A protein surface that mixes exposed hydrocarbon with many charged side chains poses a double problem: a binder has to shield the greasy parts from water without burying charges that lack a partner. Here that surface belongs to a MarR family winged helix-turn-helix transcriptional regulator from Actinomycetes, and the binder is a helical miniprotein of 68 residues.

Target: MTQLHVMRARQLFRDLGLHPGHELLMMYLWDTGPRRQSDLAAAFDTDSASMTRTVQRLERAGFVRRRPDPSDGRATLVETTPAGMALRGQVEKLWADLEDVTTGDMTQDERRVLLHGLERVEDNLAARQRPDPASAD

Starting binder: SNSPNLGYLLAMVAEAQEIVKNKDTPEARQHLREVRKALRDVAEGRLTKRQQIEAVIKLHQEEKKILQ

Predicted structure:
């Protein structure tokens, strides 16, 4: 995987008007449906002020809206708008296209070989965490 | 097999490799291992869609902490 693939992914999200990281919040909401803002902060392991800023930016962009939770009027629900739902197909297609660009010509057996090769690299890197007699000072 | 989460994880492997290249620490190497494991789990169909999204979110937040 190269810097070129990372740059292409970032450019595709910028073309959709998404800041890096905001697409993950949208992907989460598309899967979960409406969520309390506090639950989003917990899921993203971030403080409430940071989540509020993210939600406000997405709300200003028209992709989400906030409303009182009918079961607890002190809680705020965050939900996708029709514009936010329209993005779902485009964002999901962008990630599927990236997969196809990187692995699209590969058969299932070739993909298995690639993944096995990554596993071997990982095993070699784990072995290097032990001191190498030649490199130990 | 055209899971959008797999494409996202491929991009995350590239980012994790770049982090190790620029700042080779045990934390960066561990992060690369975890991203690769998630990639294998998704590619081999071991995660539900919800589990895939949650794994991607966790890995993204871990990356942010490494880059601080």
């Amino acid at each position: 995987m190269t810097q070129l693939h990372v740059m292409r992914a970032r450019q595709l999200f910028r073309d959709l008007g998404l800041h890096p990281g905001h697409e993950l919040l949208m992907m989460y909401l598309w899967d979960t449906g409406p969520r309390r803002q506090s639950d989003l902060a917990a899921a993203f392991d971030t403080d409430s002020a940071s989540m509020t800023r993210t939600v406000q930016r997405l709300e200003r962009a028209g992709f989400v809206r906030r409303r009182p939770d009918p079961s607890d009027g002190r809680a705020t629900l965050v939900e996708t708008t029709p514009a936010g739902m329209a993005l779902r197909g485009q964002v999901e297609k962008l990630w599927a296209d990236l997969e196809d660009v990187t692995t699209g010509d590969m058969t299932q057996d070739e993909r298995r070989v690639l993944l096995h090769g990554l596993e071997r690299v990982e095993d070699n890197l784990a072995a290097r965490q032990r001191p190498d007699p030649a490199s130990a000072d | 097999s055209n899971s959008p989460n797999l494409g996202y994880l491929l991009a995350m492997v590239a980012e994790a490799q770049e982090i190790v290249k620029n700042k080779d620490t045990p934390e960066a190497r561990q992060h690369l291992r975890e991203v690769r494991k998630a990639l294998r789990d998704v590619a081999e169909g071991r995660l539900t869609k919800r589990q895939q999204i949650e794994a991607v979110i966790k890995l993204h937040q871990e990356e942010k902490k490494i880059l601080q």

Every structure and outcome here is computed; none has been measured. The starting binder, which the model cannot place reliably, is the first template and is replaced only when a variant does better.

Round 1 makes Y8L and L10E in the binder's first helix, and the pair is predicted to diminish binding. An aromatic ring is lost and a leucine becomes an acid, but neither design docks convincingly, so no contacts explain the result.

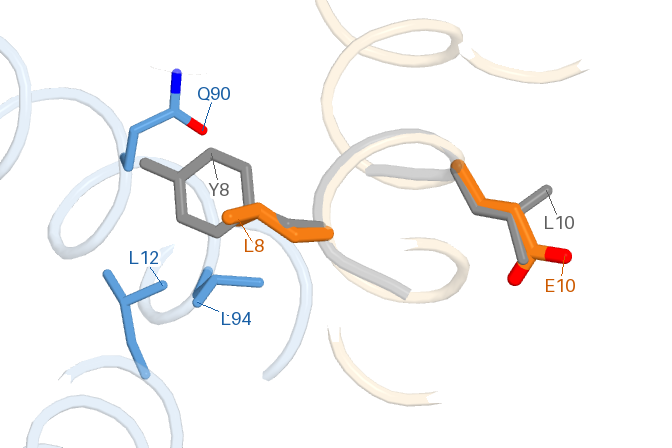
Y8L and L10E near target Leu12, Gln90 and Leu94, with the old binder laid onto the new pose, old side chains gray, new ones orange and target residues blue. Dashes in these pictures mark polar contacts in a single prediction; the text goes by what most predictions agree on, which may be fewer bonds.

In round 2, P4D and Q17M are expected to hurt. Helix 1 trades a rigid proline for an acid and an amide for a thioether, and the binder still finds no definite seat.

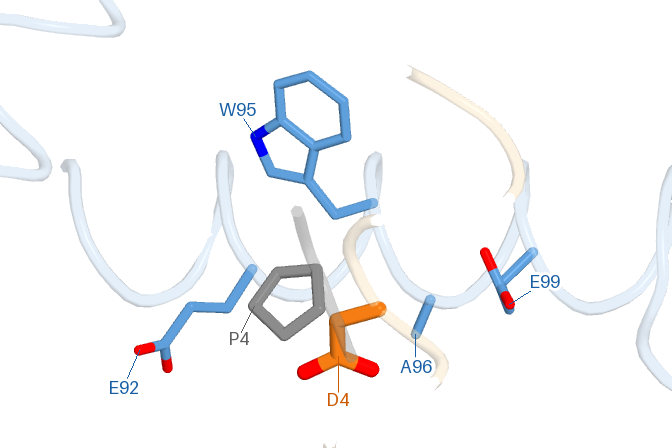
P4D with target Glu92, Trp95, Ala96 and Glu99.

Round 3 combines E15K with I53A, leaving the design less likely to bind, by the model. A charge reverses on helix 1 and a hydrophobic side chain shrinks on helix 3, with the placement too uncertain to interpret.

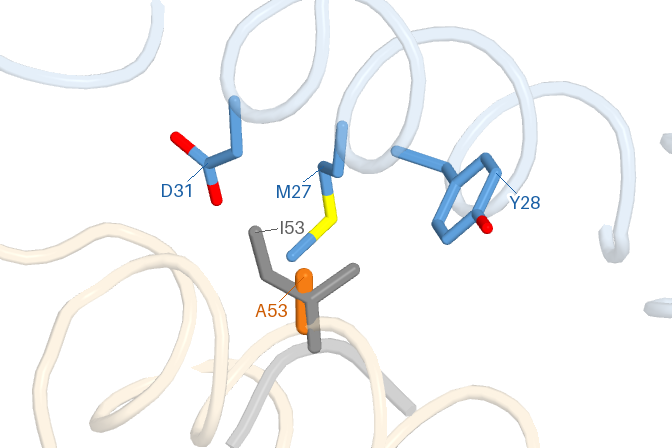
I53A with target Met27, Tyr28 and Asp31.

Y8F and K65F, in round 4, are predicted to diminish binding. Removing a hydroxyl and replacing a helix 3 lysine make the binder greasier without settling it on the target.

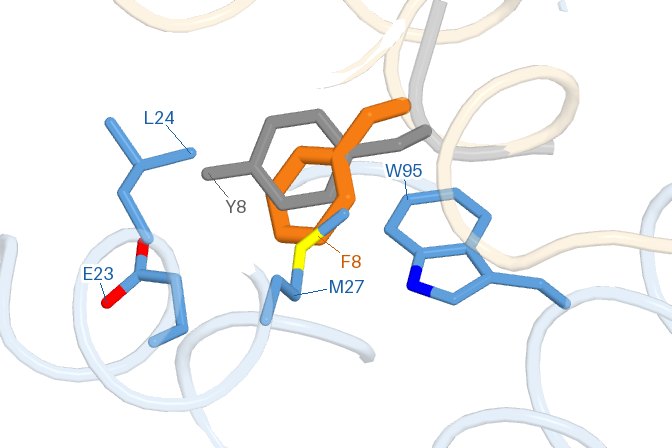
Y8F with target Glu23, Leu24, Met27 and Trp95.

Round 5 tries Y8H and E34H, which are expected to hurt. Histidines on helices 1 and 2 yield no trustworthy pose either, and the starting sequence remains the template.

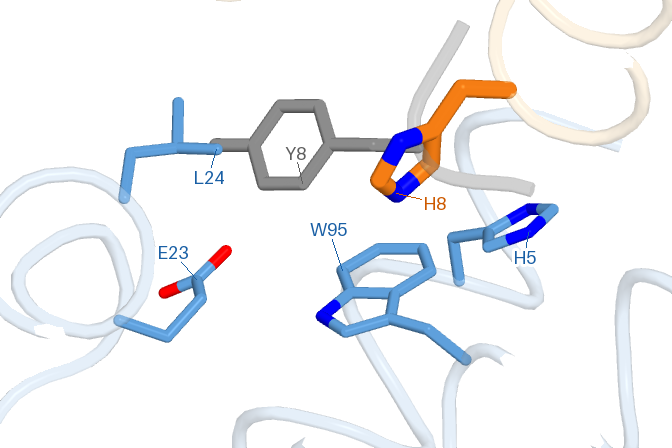
Y8H with target His5, Glu23, Leu24 and Trp95.

Round 6 makes V56L, which is predicted to boost binding greatly. The binder now has a defined pose, with Leu56 on helix 3 resting against target Leu24. Leucine reaches farther than valine and suits a helix better, so it may both steady helix 3 and extend its hydrophobic face. As the only mutation, it earns the credit and enters the template.

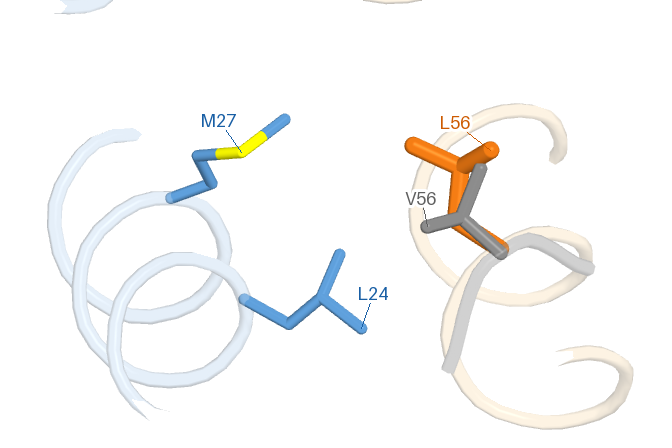
V56L with target Leu24 and Met27.

In round 7, H60Y and Q61R on helix 3 are predicted to diminish binding. Tyr60 keeps the histidine's contacts with target Gly21 and Leu24, and adds packing and a backbone hydrogen bond at target Pro20. Arg61 lies against target Phe44 and Asp45 but lacks the glutamine's hydrogen bond to the Phe44 backbone. That loss may outweigh the added contacts.

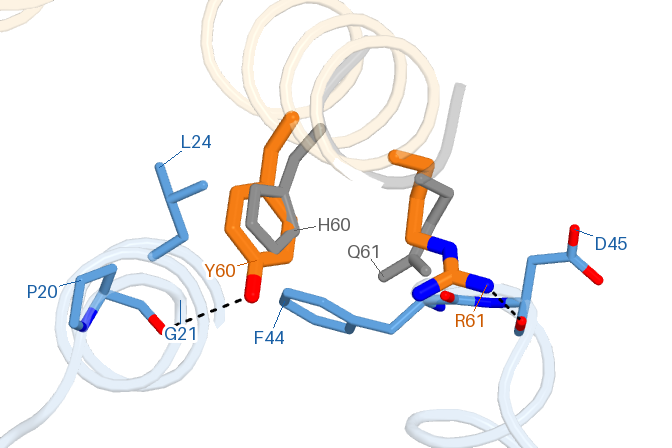
H60Y and Q61R with target Pro20, Gly21, Leu24, Phe44 and Asp45.

Round 8 pairs E15V with Q61R, and the design is less likely to bind, by the model. On helix 1, the salt bridge from Glu15 to target Arg10 gives way to valine packing on target Val6, which binder Ala11 no longer contacts. Arg61 only grazes the target and forfeits the backbone hydrogen bond. A small greasy contact seems poor compensation for these polar pairings.

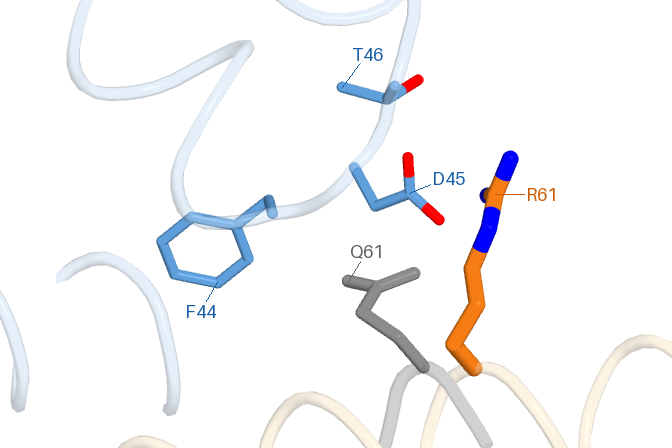
Q61R with target Phe44, Asp45 and Thr46.

L9A and A43R, in round 9, are expected to help, and both are kept. Position 9 holds no steady target contact before or after, and Arg43 on helix 2 has none where alanine brushed target Leu115. The binder shifts, however: its Tyr8 leaves target Glu23 and Trp95 for Pro20, its Ile57 meets target Leu24, and its Leu6 leaves target Glu99. The benefit may lie in this reseating, but neither mutation can be singled out.

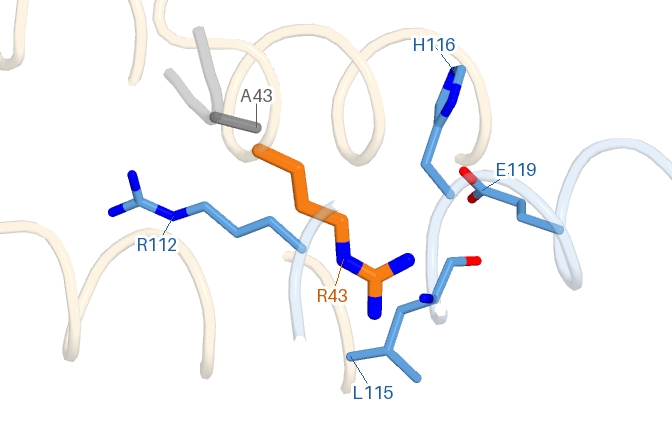
A43R with target Arg112, Leu115, His116 and Glu119.

Round 10 combines V13A and Q61R, which are predicted to diminish binding sharply. Neither side chain at position 13 engages the target steadily, though the smaller one might loosen the binder's fold. Arg61 exchanges the hydrogen bond to target Phe44 for contact with Asp45, the pose moves, and binder Tyr8 loses target Pro20. Q61R has now fared badly with three different partners, which casts suspicion on it without isolating it.

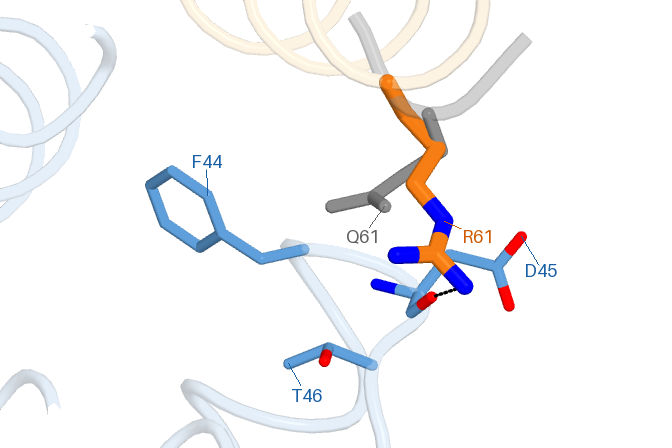
Q61R beside target Phe44, Asp45 and Thr46.

R36P, in round 11, is expected to hurt badly. Arg36 has no lasting target contact in this template, and proline merely skims target Glu122. The likelier cause is distortion of helix 2, since proline lacks the backbone amide hydrogen that a helix needs. The binder slides, bringing helix 1 against target Trp95 and Glu99 and pulling its Tyr8 off target Pro20 and Met27.

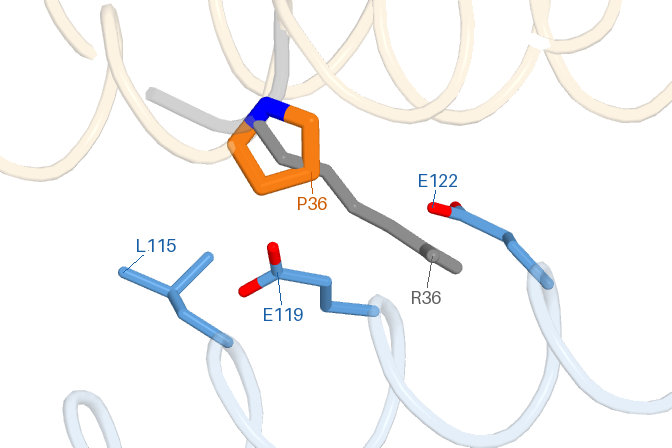
R36P near target Leu115, Glu119 and Glu122, with the old binder laid onto the new pose.

With E54G and I57L, round 12 gives a design far less likely to bind, by the model. In the template, Ile57 nestles among target Leu24, Tyr28 and Phe44, while Glu54 just reaches that same Tyr28. Afterwards no reliable pose survives. Glycine may weaken helix 3, leucine may fit the patch poorly, or both.

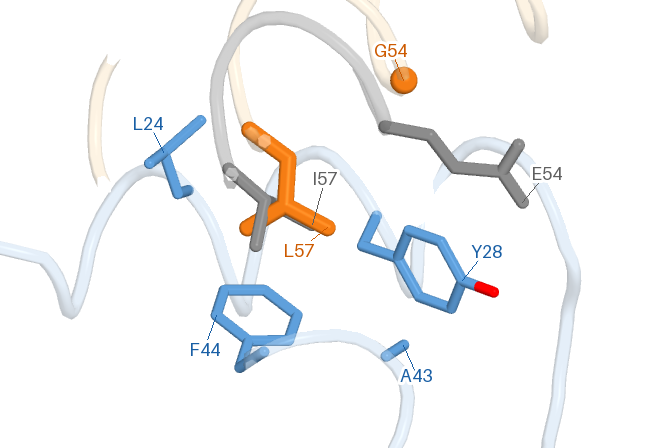
I57L and E54G with target Leu24, Tyr28, Ala43 and Phe44.

Round 13 brings Q17E and H60Y, which are predicted to boost binding and pass into the template. Tyr60 covers target Pro20, Gly21 and Leu24 as histidine did, perhaps more fully with its larger ring. Position 17 goes from a glancing contact with target Gln3 to an acid near target Glu122, an apparent repulsion. Tyrosine is thus the more plausible contributor, although it is never tested alone and its pairing with Q61R lost.

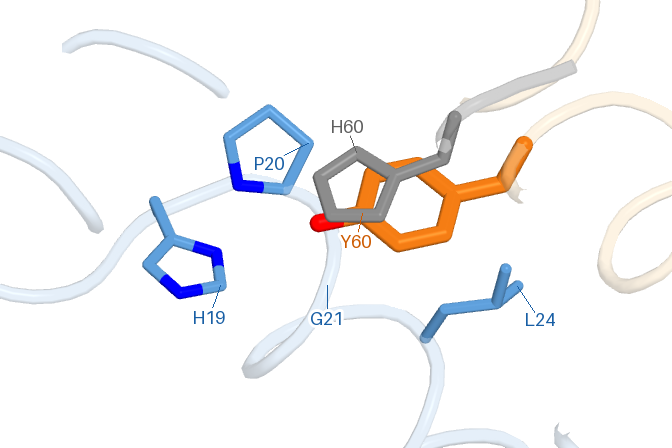
H60Y with target His19, Pro20, Gly21 and Leu24.

In round 14, D24Q and L56M are expected to hurt. Binder loop position 24 loses a faint contact with target Gln129. Leu56 by now only brushes target Leu24, and methionine does little more, grazing Met27 as well. Binder Arg50 gains target Tyr28, but binder Ile57 and Gln61 lose their packing on target Tyr28 and Phe44, respectively, suggesting that helix 3 sits less snugly.

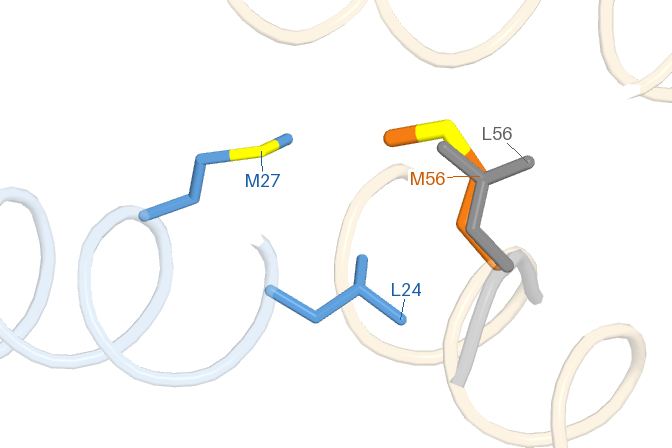
L56M with target Leu24 and Met27.

Round 15 makes R33L and R50V, which are predicted to diminish binding greatly. Position 33 on helix 2 has no steady target contact either way. On helix 3, Val50 touches target Asp31 and Thr32 but cannot reproduce the arginine's salt bridge to Asp31. The pose shifts and binder Lys49, Ile53 and Glu54 gain packing, which apparently cannot make up for the lost charge pair.

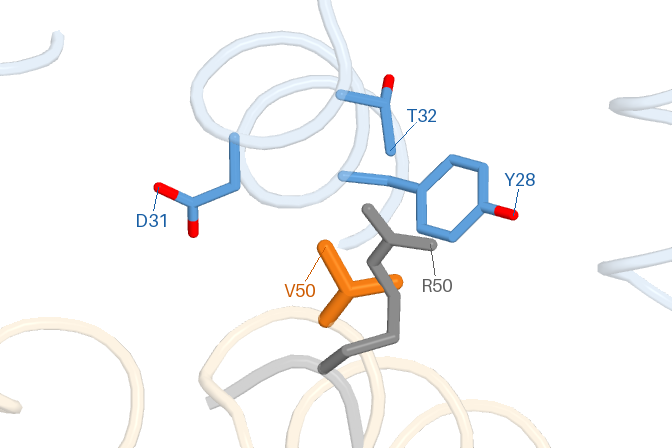
R50V with target Tyr28, Asp31 and Thr32.

E17D and R36Y, in round 16, make the design much less likely to bind, by the model. Asp17 escapes the close approach to target Glu122, but Arg36, which in this template forms a salt bridge with target Asp123, becomes a ring lying on target Leu118 and Val121. The binder moves, and its Tyr8 abandons target Pro20 for Glu23 and Trp95. Losing the salt bridge may be what lets it slip.

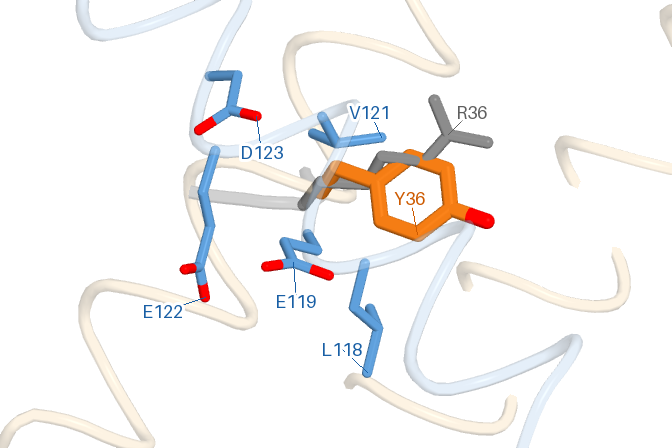
R36Y with target Leu118, Val121, Glu122 and Asp123.

The best design is the round 13 template, carrying L9A, Q17E, A43R, V56L and H60Y. Its interface is confidently modelled, and it is predicted to be far more likely to bind than the start.

Final binder: SNSPNLGYALAMVAEAEEIVKNKDTPEARQHLREVRKALRDVREGRLTKRQQIEALIKLYQEEKKILQ

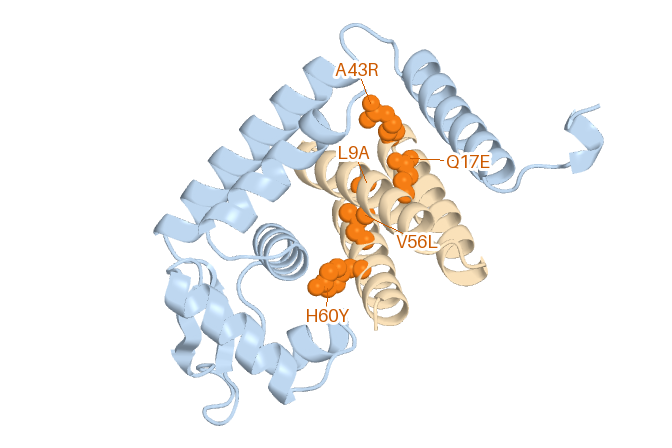
The final complex, with the target pale blue, the binder pale orange and side chains that differ from the start as orange spheres.

The predictions favor a hydrophobic face on binder helix 3: Ile53 against target Tyr28, Ile57 among target Leu24, Tyr28 and Phe44, and Tyr60 over target Pro20, Gly21 and Leu24. Leucine is preferred to valine at binder position 56, despite its light final contact. From helix 1, Tyr8 joins the same patch and hydrogen bonds to the backbone of target Pro20.

Around this center they favor matched polar partners: binder Glu15 for target Arg10, binder Gln61 for the backbone of target Phe44, and binder Arg36, Arg40 and Arg50 for target Asp123, Glu119 and Asp31, respectively. Although most mutations came in pairs, the predictions argue against trading salt bridges for hydrophobic contacts, putting arginine at binder position 61, or introducing proline or glycine into the contacting helices.